Substitutions in a minibinder against Nickel-responsive regulator 1

Target, Nickel-responsive regulator 1: MPILSFSVPEQMVEAMDEIQKTRGFSGRSELVRASIRLMFEDTKEKNSLKGPKNAILVVTHNEDNEESVTRLKHRFEEIVRTHIHNKITRNNCVELFLLEGDGPRVAAMTEAFQKDDGMKSVKLLTI

Starting binder: SSSEERKRILRIIEALLVVELEIVELYIEDAEEDGDEERVQALQEEAEILEIRIASVEEQLKNQ

Co-folded model of the target and the binder:
């Protein structure tokens, strides 16, 4: 069994410890394995998106990342039917996108937001 | 069909609950930065209720 080591920001360590306690993981290795399984399941769900779809994409981000959101929205503008932007706290915004379009394009938009380091949370809900 | 319409409505309800939960979690972060422990606790209770409601909607969707 290989032993891997990596560095993570202090804020992420605090989050890992909270998740470990809340979710009942016996250690960080178990948390990591569970997290990897969730990523595989998420990838499988995106690959099952085929044909025309209606979906809601929820994105939270720091206010400094509004330009990135604008660029990503423009890149996928043809599937965006409604966009609601709300500044929620001093530093954070919530974007709600109502999407209608080709399933692979909906998945591509979701992945583009998920890969952007400026996004705090990205959740896709098919309707 | 009315079954498909009911599923669509349930998914919209789930989406709105998820949005509300995301917003509550941002308020939790804000209260933590302020050191307002009483507000953090109240918001965490609200988040727990939202998580229960989301799970209930998900269960209804599975039983359709």
């Amino acid at each position: 069994m290989p032993i891997l080591s990596f560095s993570v920001p202090e804020q992420m360590v605090e989050a890992m410890d909270e998740i470990q306690k809340t979710r009942g993981f016996s250690g960080r290795s178990e948390l990591v394995r569970a997290s990897i399984r969730l990523m595989f399941e998420d990838t499988k769900e995106k690959n099952s998106l085929k044909g025309p779809k209606n979906a809601i994409l929820v994105v939270t981000h720091n206010e400094d990342n509004e330009e990135s959101v604008t660029r990503l929205k423009h890149r996928f503008e043809e599937i965006v039917r409604t966009h609601i932007h709300n500044k929620i706290t001093r530093n954070n915004c919530v974007e709600l996108f109502l999407l209608e379009g080709d399933g692979p394009r909906v998945a591509a938009m979701t992945e583009a937001f998920q890969k952007d380091d400026g996004m705090k949370s990205v959740k896709l809900l098919t309707i | 069909s009315s079954s498909e319409e009911r599923k669509r409505i349930l998914r919209i309800i789930e989406a709105l609950l998820v949005v509300e939960l995301e917003i509550v979690e941002l308020y939790i972060e804000d209260a933590e930065e302020d050191g307002d422990e009483e507000r953090v606790q109240a918001l965490q209770e609200e988040a727990e209720i939202l998580e229960i409601r989301i799970a209930s909607v998900e269960e209804q969707l599975k039983n359709q």

All structures and binding effects described here were computed, and none was measured.

Step 1. The binder was modified through Glu29 to Arg, in its first helix, and its predicted affinity fell. Neither version could be placed reliably on the target, so no contact explained the loss. The starting design remained the incumbent.

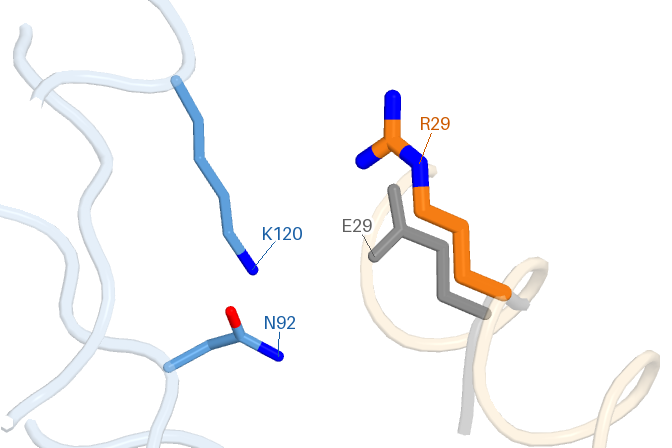
Glu29 to Arg near target Asn92 and Lys120, with the old side chain gray, the new one orange and target residues blue. Here and below, any dashes link polar atoms that lie close in one sampled model; the text counts only contacts that most of the models share.

Step 2. With Glu22 to Asp, Tyr27 to Arg and Asp34 to Asn, all in the first helix, the interaction was predicted to be disfavoured. The binding mode was still uncertain, and no single substitution could be blamed. All three were dropped.

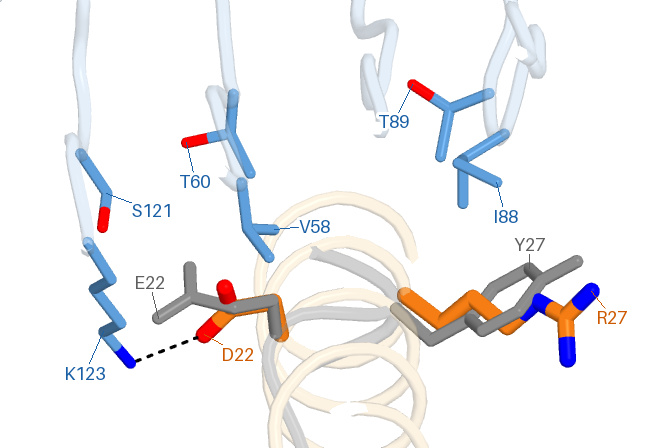
Glu22 to Asp and Tyr27 to Arg, with target Thr60, Ile88, Thr89 and Lys123.

Step 3. Swapping Asp30 to Glu gave a far stronger binder in the prediction. A well-defined pose emerged, in which Glu30, on the first helix, lay against target loop residues Thr89 and Arg90. It formed a salt bridge with Arg90 and a hydrogen bond to its backbone. Since the charge was unchanged, the extra methylene probably supplied the necessary reach. This variant became the incumbent.

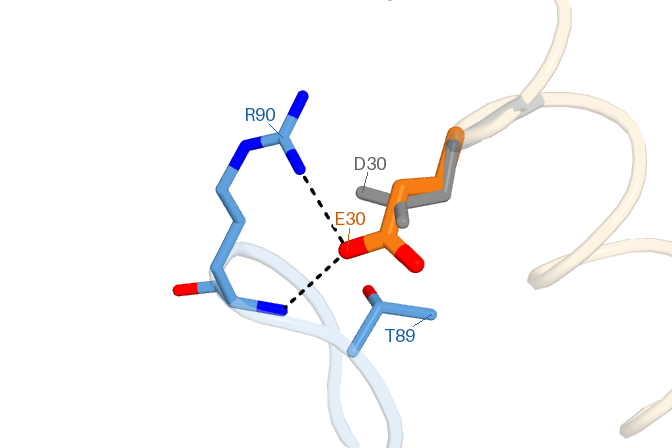
Asp30 to Glu beside target Thr89 and Arg90, with the old binder laid onto the new pose.

Step 4. The thing to know about Leu17 to Lys was that it left predicted binding about the same. Leu17 had no lasting target contact, whereas the lysine formed a salt bridge with target Glu18. Binder Ile9 meanwhile lost touch with target Val8, which may have offset any benefit. Leu17 stayed.

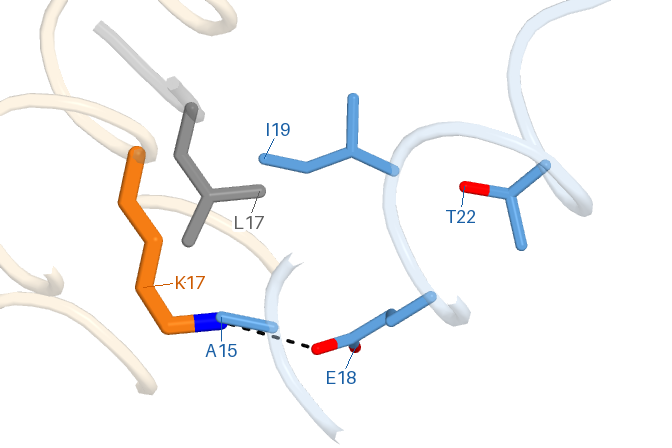
Leu17 to Lys, with target Ala15, Glu18, Ile19 and Thr22.

Step 5. The variant with Glu20 to Ser and Leu26 to Met was expected to bind far less strongly, and it had no dependable pose. Glu20 had only grazed target Ser29, but Leu26 had nestled against target Thr60, Ile88, Asn92 and Lys120. A flexible methionine may have fitted there less well than branched leucine, though the substitutions were not separated. Both were rejected.

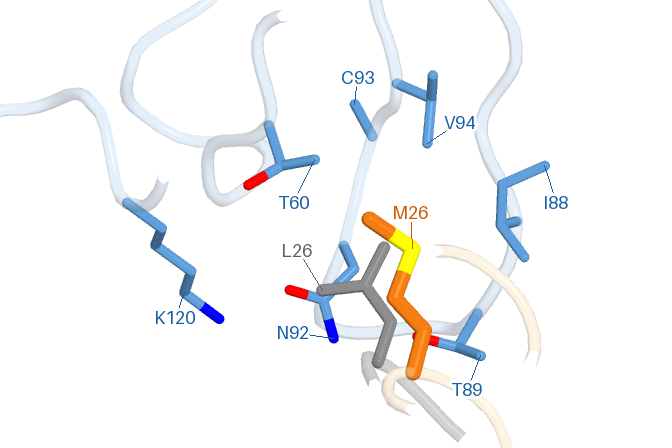
Leu26 to Met, with target Thr60, Ile88, Asn92 and Lys120.

Step 6. The computed verdict on Leu16 to Gln was that it strengthened binding. Leu16 had packed against target Ile19 and Ile36, while the glutamine only brushed Ile36 and Arg37. The pose shifted: binder Ala15 met target Phe40, binder Ile9 left target Val8 and Gln11, and binder Ile12 left target Ile127. The gain may therefore have come from reseating the helix, as the glutamine itself did little. Gln16 was carried forward.

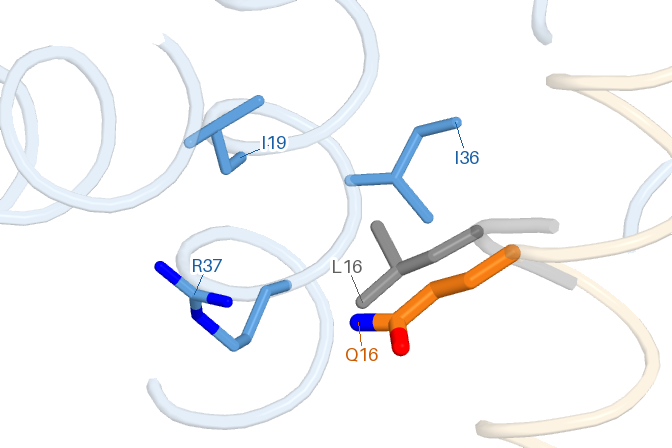
Leu16 to Gln, with target Ile19, Ile36 and Arg37.

Step 7. The binder was next altered through Glu30 to Lys, and its modelled affinity fell sharply. The glutamate had gripped target Arg90, whereas the lysine variant had no reliable pose. A positive charge would be expected to repel that arginine. Together with the earlier aspartate, this suggested that the position needed both length and negative charge. Glu30 was retained.

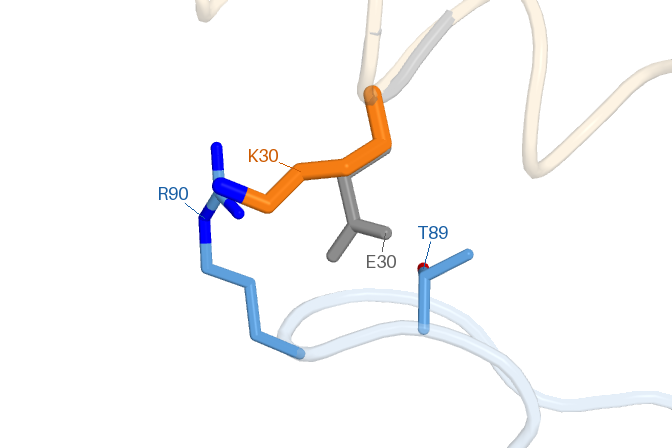
Glu30 to Lys near target Thr89 and Arg90, with the variant laid onto the earlier pose.

Step 8. Under Glu22 to Gly and Glu29 to Lys, the predicted interaction was heavily disfavoured and the pose became uncertain. Glu22 had rested on target Thr60, hydrogen-bonded to Ser121 and paired with Lys123, while Glu29 had paired with target Lys120. Glycine removed a side chain and tends to loosen helices, and lysine reversed a complementary charge. Either could have contributed, and neither was kept.

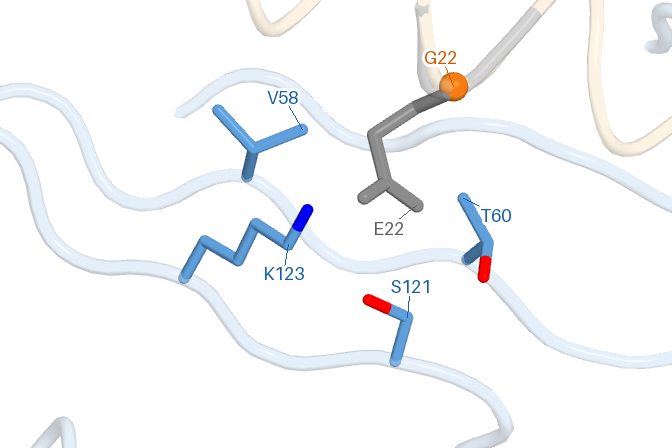
Glu22 to Gly near target Thr60, Ser121 and Lys123, with the variant laid onto the earlier pose.

Step 9. Putting in Arg11 to Lys and Ala15 to Val yielded a stronger predicted binder. Lys11 kept the arginine's contact with target Ile127, and added packing on Phe40 and a hydrogen bond to the Thr126 backbone. Where Ala15 had reached only target Phe40, valine also met Ile36, Ile56 and Leu125, plausibly filling a hydrophobic hollow between helix and strands. Binder Arg8 also gained contact with target Phe40, and binder Gln16 bonded to the backbone of target Arg33. The pair shared the credit and entered the incumbent.

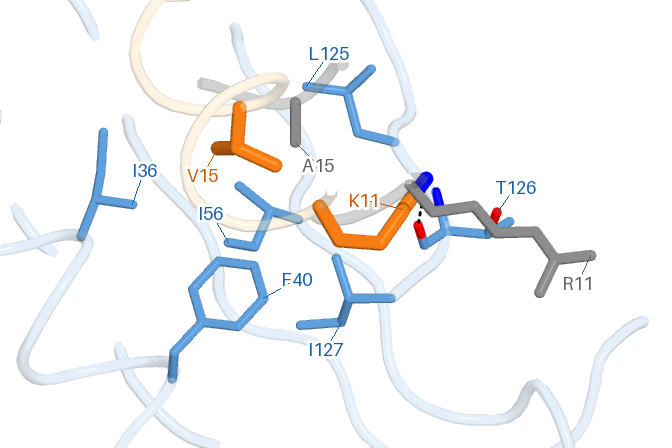
Ala15 to Val and Arg11 to Lys, with target Ile36, Phe40, Ile56, Leu125, Thr126 and Ile127.

Step 10. What mattered about Ile9 to Lys, Val19 to Arg and Glu46 to Arg was that together they greatly weakened the modelled interaction, leaving no trustworthy pose. Ile9 had touched target Met12, and Glu46, on the second helix, had no regular partner. Val19 had sat among target Val32, Ile36, Val58 and Leu96. Forcing a large charged group into that nonpolar patch was the likeliest cause, although it was not tested alone. The incumbent stood.

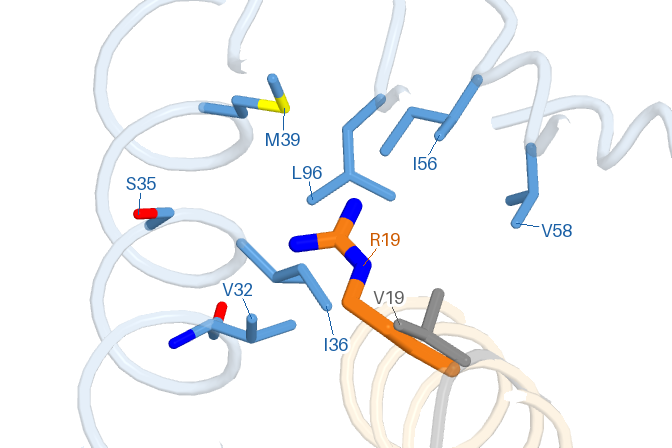
Val19 to Arg among target Val32, Ile36, Val58 and Leu96, with the variant laid onto the earlier pose.

Step 11. The Glu45 to Ala variant was predicted to bind about as strongly as the incumbent. Neither side chain at this second-helix position engaged the target steadily, which probably explained the indifference. Glu45 was left in place.

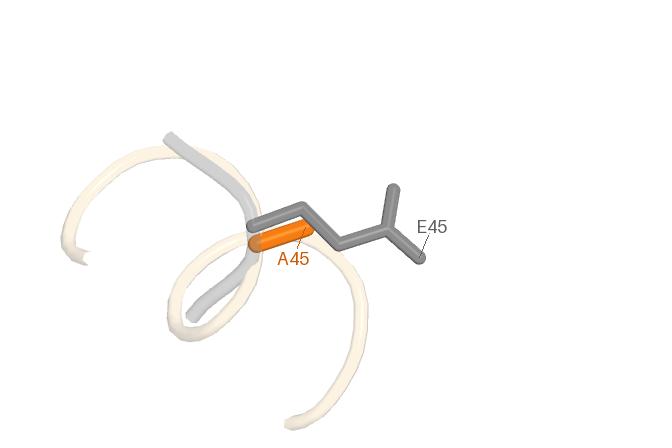
Glu45 to Ala, with no target residue close enough to be drawn.

Step 12. The expectation for Ile49 to Tyr was that it left binding essentially unchanged. Isoleucine, also on the second helix, had no consistent target contact, and the larger ring merely skimmed target Thr22, apparently too lightly to matter. It was not adopted.

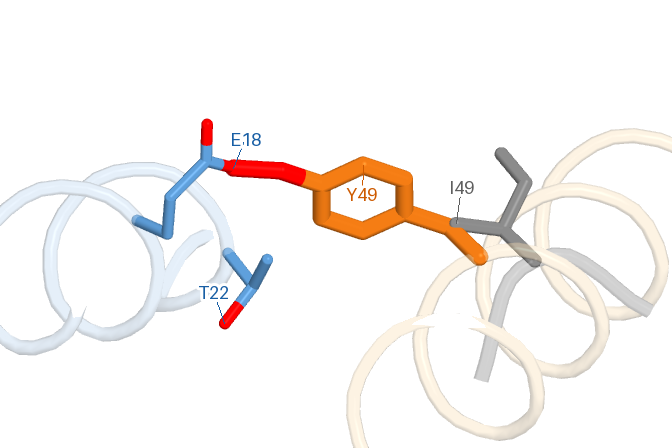
Ile49 to Tyr, with target Glu18 and Thr22.

Step 13. The binder was changed through Ile12 to Val, and its computed affinity held roughly steady. Isoleucine had packed against target Met16 and Phe40, and the shorter valine kept only Phe40. The Met16 contact thus seemed dispensable. Ile12 remained.

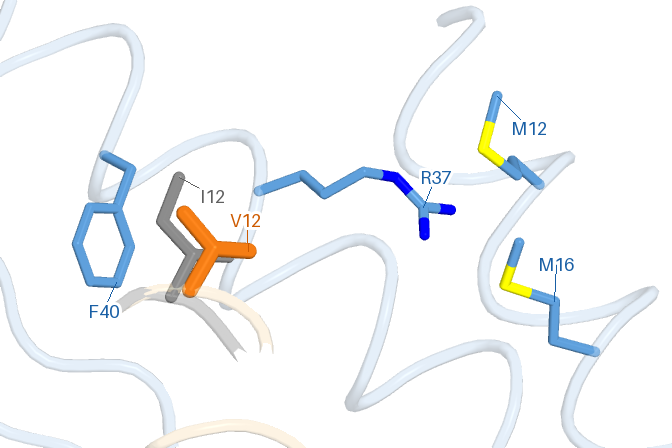
Ile12 to Val, with target Met12, Met16, Arg37 and Phe40.

Step 14. With Ile9 to Val, Glu29 to Arg and Glu46 to Gln, binding was disfavoured in the model. Val9 gave up the contact with target Met12, while Gln46 gained one with target Phe25. Arg29 lay against target Lys120, replacing a salt bridge with neighbouring like charges. The pose moved, and binder Glu33 lost its salt bridge to target Arg90. Repulsion at position 29 was a plausible contributor, since that substitution alone had also fared worse in step 1. The set was discarded.

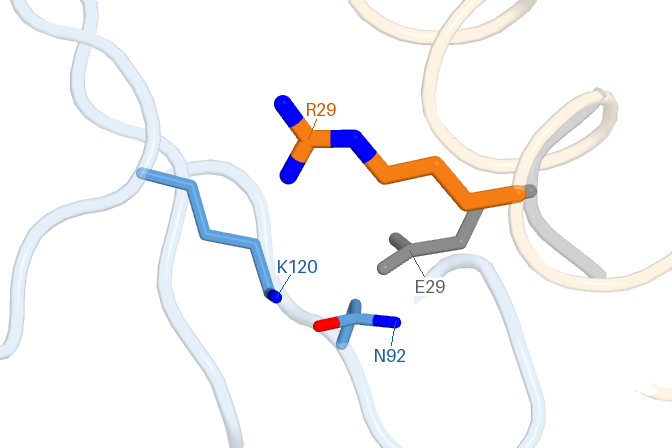
Glu29 to Arg, with target Asn92 and Lys120.

Step 15. Swapping Arg8 to Lys, Glu14 to Arg and Val24 to Thr produced a binder predicted to be stronger. Arg8 had packed and hydrogen-bonded around target Phe40 and Thr43, but had also crowded the positively charged target Lys44. Lys8 made no steady contact. Arg14 hydrogen-bonded to the backbone of target Thr126, where Glu14 had been idle, and Thr24 shed a faint contact with target Phe25. Binder Lys11 also left target Phe40, and binder Gln16 lost its bond to target Arg33. Reduced repulsion and the new hydrogen bond may have outweighed these losses, but their shares were unresolved. All three substitutions joined the incumbent.

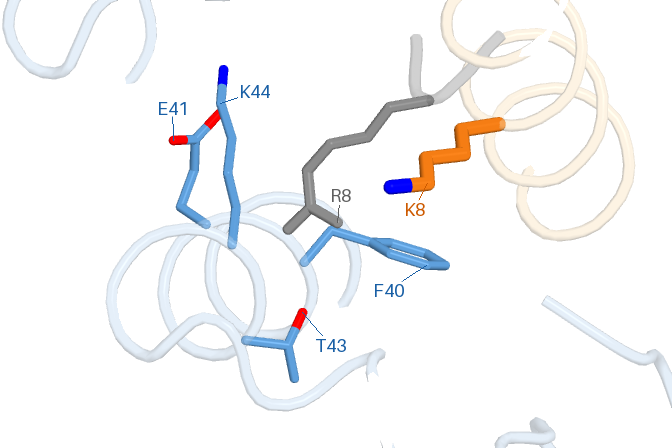
Arg8 to Lys, with target Phe40, Glu41, Thr43 and Lys44.

Step 16. The point about Glu22 to Lys, Leu26 to Arg and Leu43 to Arg was that they severely weakened predicted binding, and no clear pose survived. Lys22 reversed the charge that had paired with target Lys123, and Arg26 put a charge where leucine had packed against target Thr60, Ile88 and Asn92. Leu43, on the second helix, had made no stable contact, so the first two were the likelier causes. None was kept.

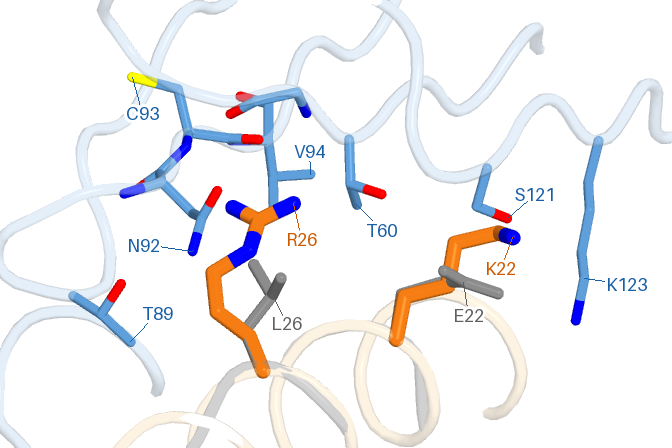
Leu26 to Arg and Glu22 to Lys near target Thr60, Asn92, Ser121 and Lys123, with the variant laid onto the earlier pose.

The best design overall was the incumbent from step 15, which had a confidently modelled interface and was predicted to bind far better than the start. It carried Arg8 to Lys, Arg11 to Lys, Glu14 to Arg, Ala15 to Val, Leu16 to Gln, Val24 to Thr and Asp30 to Glu.

Final binder: SSSEERKKILKIIRVQLVVELEITELYIEEAEEDGDEERVQALQEEAEILEIRIASVEEQLKNQ

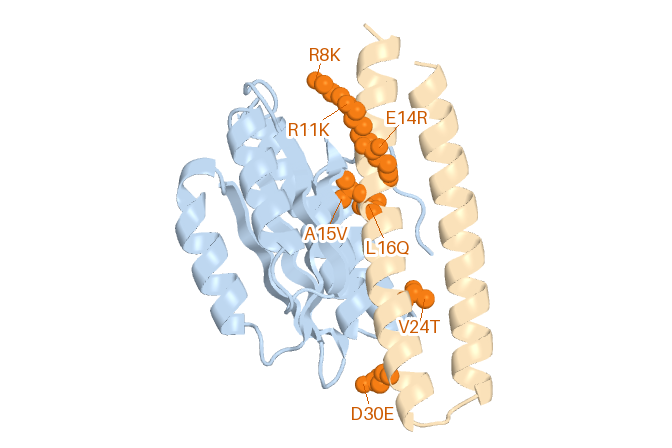
The final complex, with the target pale blue, the binder pale orange and side chains that differ from the start as orange spheres.

The predictions favoured a binder whose first helix carried the interface along a nonpolar stripe. Ile12, Val15, Val18 and Val19 covered the target patch around Ile36, Phe40, Ile56, Val58, Leu96 and Leu125, with valine also tolerated at position 12. Ile23, Leu26 and Tyr27 continued the stripe around target Ile88. Glutamine was preferred to leucine at position 16, and binder Lys11 and Arg14 met the target's terminal Ile127 and Thr126.

The models also favoured acidic side chains facing the target's basic ones. Binder Glu20 paired with target Arg33, Glu22 with Lys123 and Glu29 with Lys120, while binder Glu30, Glu33 and Asp34 gathered around target Arg90. Glutamate at position 30 was the clearest single preference. The predictions argued against positive charge at binder positions 22, 29 and 30, and against arginine at the packed positions 19 and 26, although the evidence for 19, 22 and 26 came only from combined substitutions. The single substitutions tried on the second helix made little predicted difference.